# Editing an antibody against a Thermobacillus nucleotidyltransferase

The surface this antibody covers is a patchwork of helices, strands and loops, mixing charged and hydrophobic side chains. It belongs to a putative nucleotidyltransferase from Thermobacillus. Every structure here, and every verdict on whether an edit strengthens, weakens or preserves binding, is computed rather than measured.

Target: MPERILARLQALCSDTPALERLVLFGSRAKGTHKYNSDIDLAAYWNGKPPADFHSRVDDAVELYSFDLVDANAVANPLLREEIEKYGVVLYEKERQEE

Starting antibody Fv: VH: EVQLVQSGPELKKPGASVKVSCKASGYTFKYYPINWVRQAPGQGLEWMGWILTYSGDPTYADDFKGRFVFSLDTSVSTAYLQISSLKAEDTAVYYCERNYILTNWGQGTLVTVSS VL: DIQVTQSPSSLSASVGDRVTITCITSTDVSFPLNWYQQKPGKVPKLLISGLSLLRPGVPSRFSGSGSGTDFTLTISSLQPEDVATYYCLQKYGPLLTFGQGTKVEIK

Numbering runs sequentially along each chain. Antibody residues carry VH or VL, and unprefixed residues belong to the target. Each trial edits the baseline, the best design so far.

## Trial 1: VL G50A

Problem: Does VL G50A enhance binding?

Solution: Yes, predicted binding is enhanced. The starting design has no reliable pose, whereas the CDR-L2 alanine rests against L90 and hydrogen-bonds to Q10 through its backbone. Its methyl may both supply packing and steady the loop. This becomes the baseline.

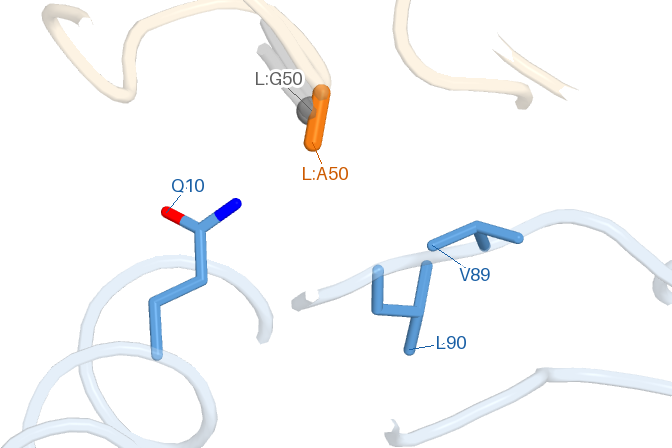
VL G50A near Q10 and L90, with the old side chain gray, the new one orange and target residues blue. Dashes in these pictures mark polar contacts in a single prediction; some don't hold up in repeat predictions, and the text doesn't count them.

## Trial 2: VL F31L

Problem: Is VL F31L worth pursuing?

Solution: Yes, it is predicted to bind better. In CDR-L1, phenylalanine touches R28, A29, K30 and V88; leucine keeps only the hydrophobic pair, A29 and V88, which it may fit more comfortably. VH N99 gains a hydrogen bond to R21, while VL K91 loses one to the Y86 backbone. The edit stays.

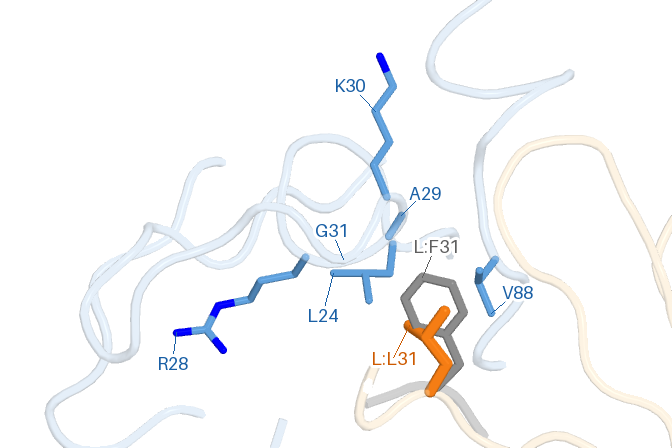
VL F31L beside R28, A29, K30 and V88.

## Trial 3: VH Y100W

Problem: Does VH Y100W make the antibody stickier?

Solution: No, it is modelled as about equally sticky. Both CDR-H3 rings lie against R21, E84 and V89. Tyrosine's hydrogen bond to the E84 backbone disappears, as does VH N99's to R21, suggesting that packing matters more here. The baseline keeps tyrosine.

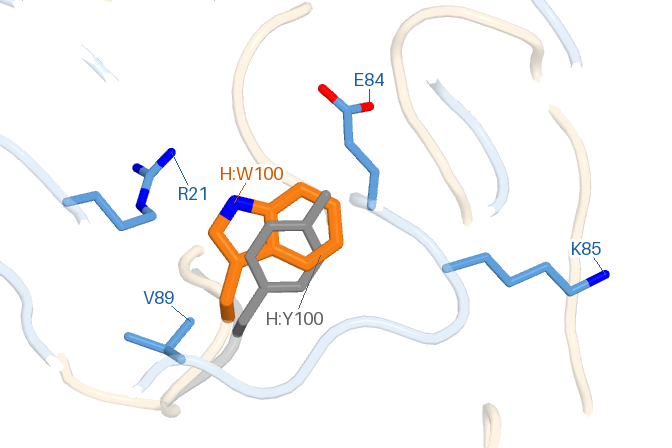
VH Y100W with R21, E84 and V89.

## Trial 4: VH Y54R

Problem: How does VH Y54R affect binding?

Solution: Predicted binding improves. The CDR-H2 tyrosine leans on R80; arginine does too, and adds a salt bridge to E84. That pairing apparently outweighs both the nearby positive charge of R80 and the loss of VH N99's hydrogen bond to R21. Arginine joins the baseline.

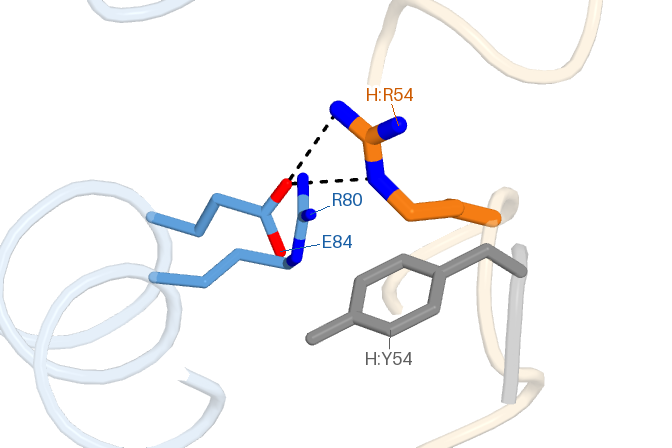
VH Y54R near R80 and E84.

## Trial 5: VL K91S

Problem: Is binding lost or gained with VL K91S?

Solution: Predicted binding declines sharply. The CDR-L3 lysine hydrogen-bonds to the backbone of K85 and G87, where a helix gives way to a loop. Serine is probably too short to do the same, and the variant has no dependable pose. Lysine remains.

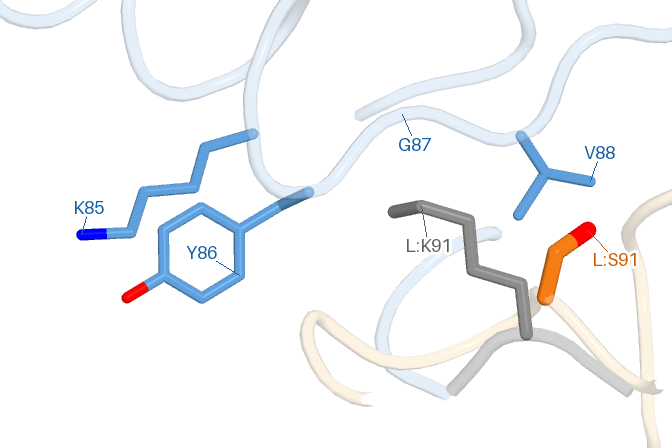
VL K91S, laid onto the earlier design's pose, near K85 and G87.

## Trial 6: VL Y92L

Problem: Does VL Y92L enhance binding?

Solution: Yes, computed binding is enhanced. Leucine retains tyrosine's packing against K30 but gives up its hydrogen bond to that residue's backbone. CDR-L3 seems to settle better: VL K91 now touches V88, and VL G93 forms a backbone-to-backbone hydrogen bond with A29. Meanwhile, VH Y100 replaces VH Y32 against R21. The edit is carried forward.

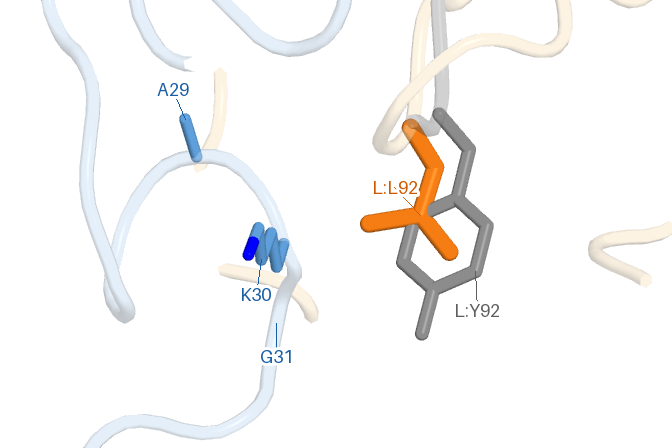
VL Y92L alongside A29, K30 and G31.

## Trial 7: VH Y100W

Problem: Is VH Y100W worth pursuing on this baseline?

Solution: Not for binding, which is predicted to stay about the same. Either ring again covers R21, E84 and V89, so extra bulk seems to offer little. VL K91 loses contact with V88, and VH E1 approaches the similarly charged E98. Tyrosine stays.

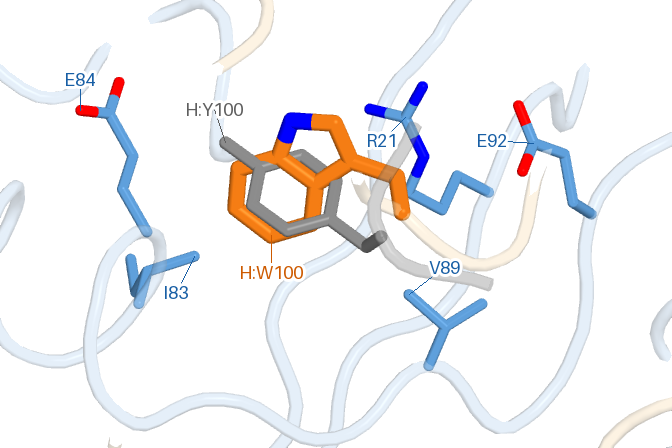
VH Y100W among R21, E84, V89 and E92.

## Trial 8: VL A50F

Problem: Does VL A50F make the antibody stickier?

Solution: No, it is predicted to be far less sticky. Phenylalanine keeps the Q10 bond and extends alanine's L90 contact across V89, Y91 and E92. However, VL L31 loses V88 and VL L53 loses Y91, suggesting that the ring wedges its neighbors away from the strand. Alanine remains.

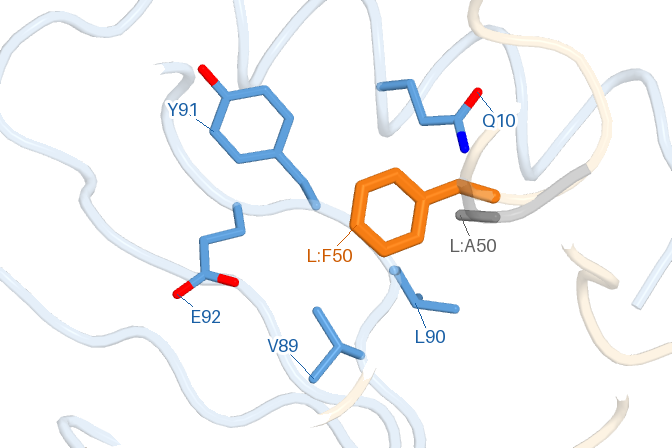
VL A50F with Q10, V89, L90, Y91 and E92.

## Trial 9: VL G93L

Problem: How does VL G93L affect binding?

Solution: Predicted binding is severely impaired. Glycine bonds backbone to backbone with A29, while the leucine variant finds no reliable pose. This close approach may leave little room for a side chain, or require glycine's flexibility. The baseline stands.

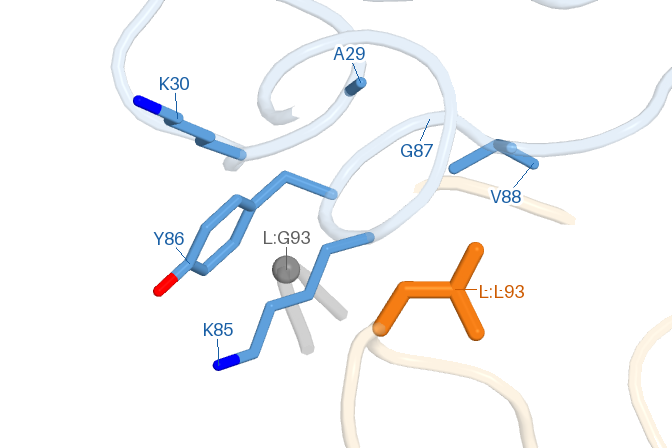
VL G93L near A29, K30 and Y86.

## Trial 10: VH T103Y

Problem: Is binding lost or gained with VH T103Y?

Solution: Modelled binding declines. The CDR-H3 threonine has no consistent target contact, whereas tyrosine touches and hydrogen-bonds to E97, near the target's C-terminus. These added contacts do not explain the drop. Threonine stays.

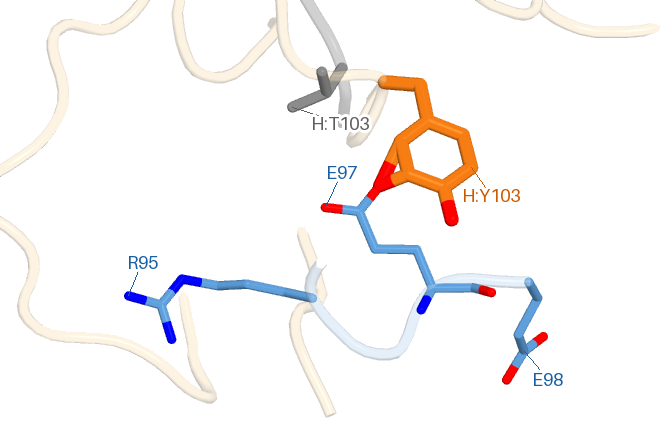
VH T103Y near R95, E97 and E98.

## Trial 11: VL A50S

Problem: Does VL A50S enhance binding?

Solution: No, predicted binding is essentially unaltered. Serine preserves the Q10 bond and L90 packing, adding hydrogen bonds to the V89 and L90 backbone. These may merely repay the cost of taking its hydroxyl out of water. The baseline keeps alanine.

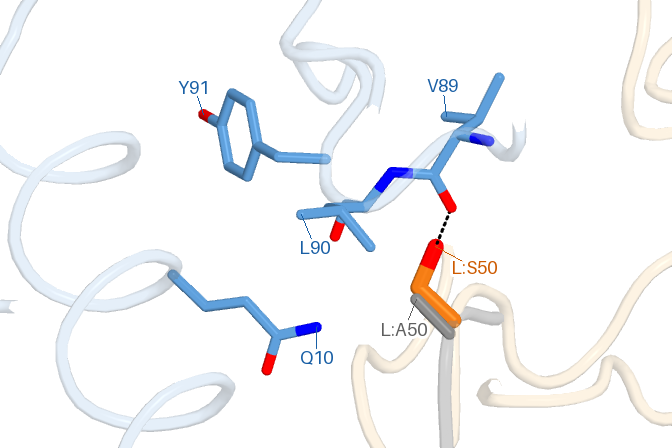
VL A50S beside Q10, V89 and L90.

## Trial 12: VL S30A

Problem: Is VL S30A worth pursuing?

Solution: No, it is expected to bind worse. The CDR-L1 serine makes a backbone-to-backbone hydrogen bond with M1, which alanine only grazes. Since that bond does not use the hydroxyl, serine may help indirectly by shaping the loop. It remains in place.

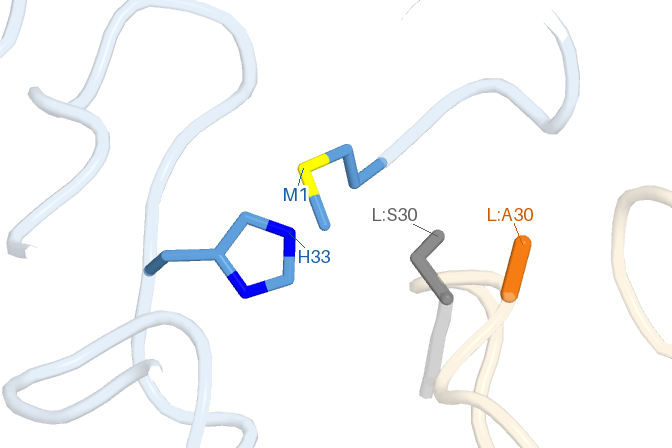
VL S30A with M1 and H33.

## Trial 13: VL L92S

Problem: Does VL L92S make the antibody stickier?

Solution: No, it is computed to be less sticky. Leucine rests on K30, but serine makes no lasting contact. The VL S30 bond to M1, VL G93 bond to A29 and VL K91 contact with V88 also vanish, suggesting that leucine helps seat both loops. Leucine stays.

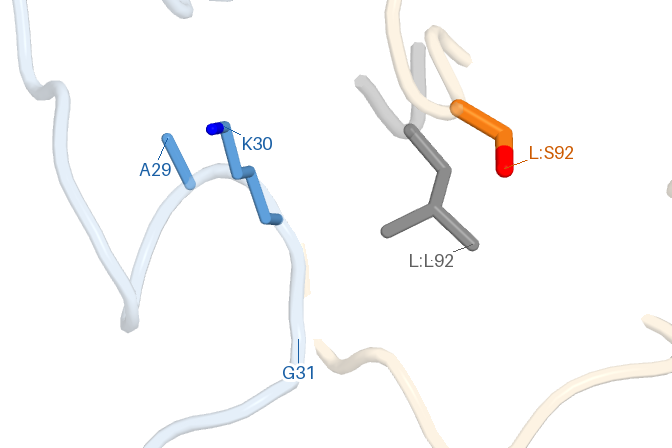
VL L92S near A29, K30 and G31.

## Trial 14: VL K91N

Problem: How does VL K91N affect binding?

Solution: Predicted binding is heavily impaired, and the pose becomes uncertain. Asparagine can donate hydrogen bonds, but probably lacks the reach and charge that let lysine engage the K85 and G87 backbone while lying against V88. The baseline is unchanged.

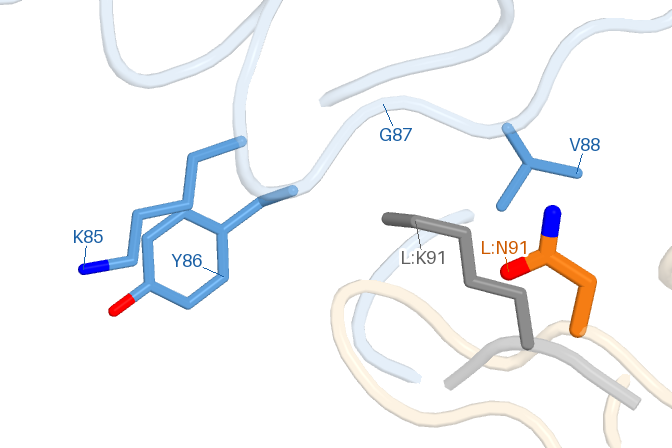
VL K91N near K85, G87 and V88.

## Trial 15: VL G93N

Problem: Is binding lost or gained with VL G93N?

Solution: Predicted binding falls steeply. In place of glycine's backbone pairing with A29, asparagine hydrogen-bonds to the A29 and Y86 backbone and touches Y86. Yet VL L92 loses K30. As with leucine here, accommodating a side chain may disturb the loop. Glycine remains.

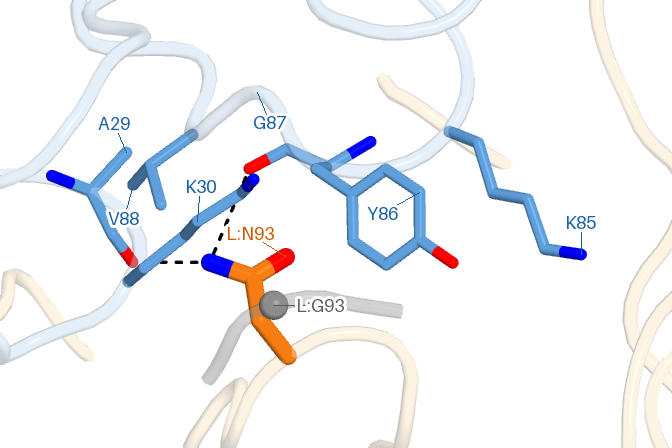
VL G93N among A29, K30 and Y86.

## Trial 16: VL K91R

Problem: Does VL K91R enhance binding?

Solution: No, predicted binding is greatly diminished, with no trustworthy pose. Arginine retains the positive charge, but its broad, flat tip may not fit where lysine's compact amine meets the K85 and G87 backbone, beside V88. Lysine stays.

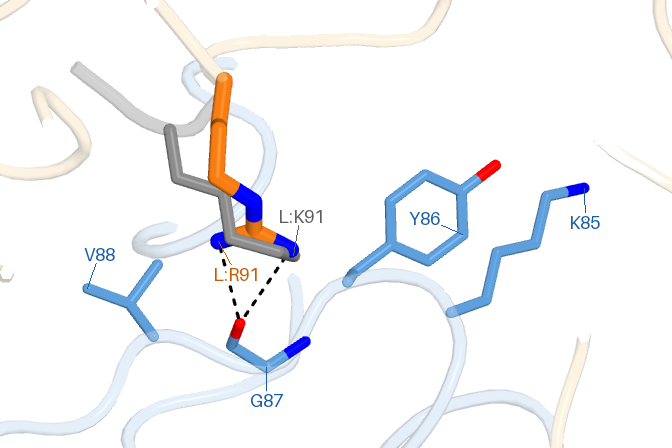
VL K91R beside K85, G87 and V88.

## The resulting design

The best design combines VL G50A, VL F31L, VH Y54R and VL Y92L. It is predicted to bind far better than the start, with a well-defined modelled interface.

Final sequence: VH: EVQLVQSGPELKKPGASVKVSCKASGYTFKYYPINWVRQAPGQGLEWMGWILTRSGDPTYADDFKGRFVFSLDTSVSTAYLQISSLKAEDTAVYYCERNYILTNWGQGTLVTVSS VL: DIQVTQSPSSLSASVGDRVTITCITSTDVSLPLNWYQQKPGKVPKLLISALSLLRPGVPSRFSGSGSGTDFTLTISSLQPEDVATYYCLQKLGPLLTFGQGTKVEIK

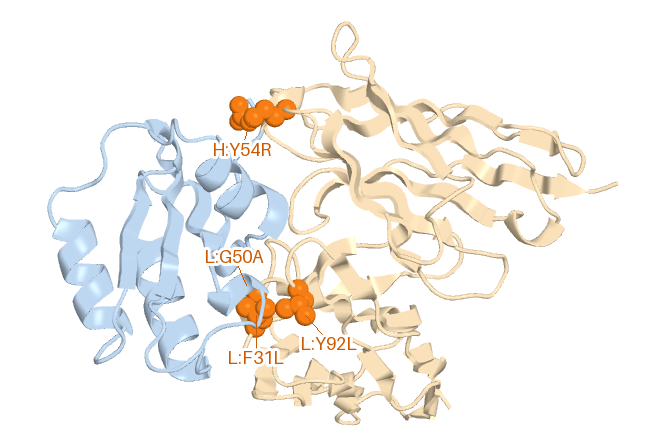
The final complex, with the target pale blue, the antibody pale orange and side chains that differ from the start as orange spheres.

## What this target wants

The predictions favor a close fit to the target's backbone in CDR-L3: lysine at VL 91 for K85 and G87, leucine at VL 92 against K30, and glycine at VL 93 beside A29. Along the strand, they favor a small alanine or serine at VL 50 against L90, and leucine at VL 31 against V88 and nearby A29. Serine is preferred to alanine at VL 30, by M1.

In VH, they favor arginine at 54 to pair with E84, and either tyrosine or tryptophan at 100 over R21, E84 and V89. The model also shows salt bridges from VH D57 to K85 and VL R55 to E94, and VL P32 packed among L6, V88 and L90, though no trial tests those positions.

The predictions argue against replacing VL K91, even with arginine, adding a side chain at VL 93, putting a ring at VL 50, shrinking VL 92 to serine, or placing tyrosine at VH 103. On this surface, extra contacts at one position seem a poor bargain when they unseat its neighbors.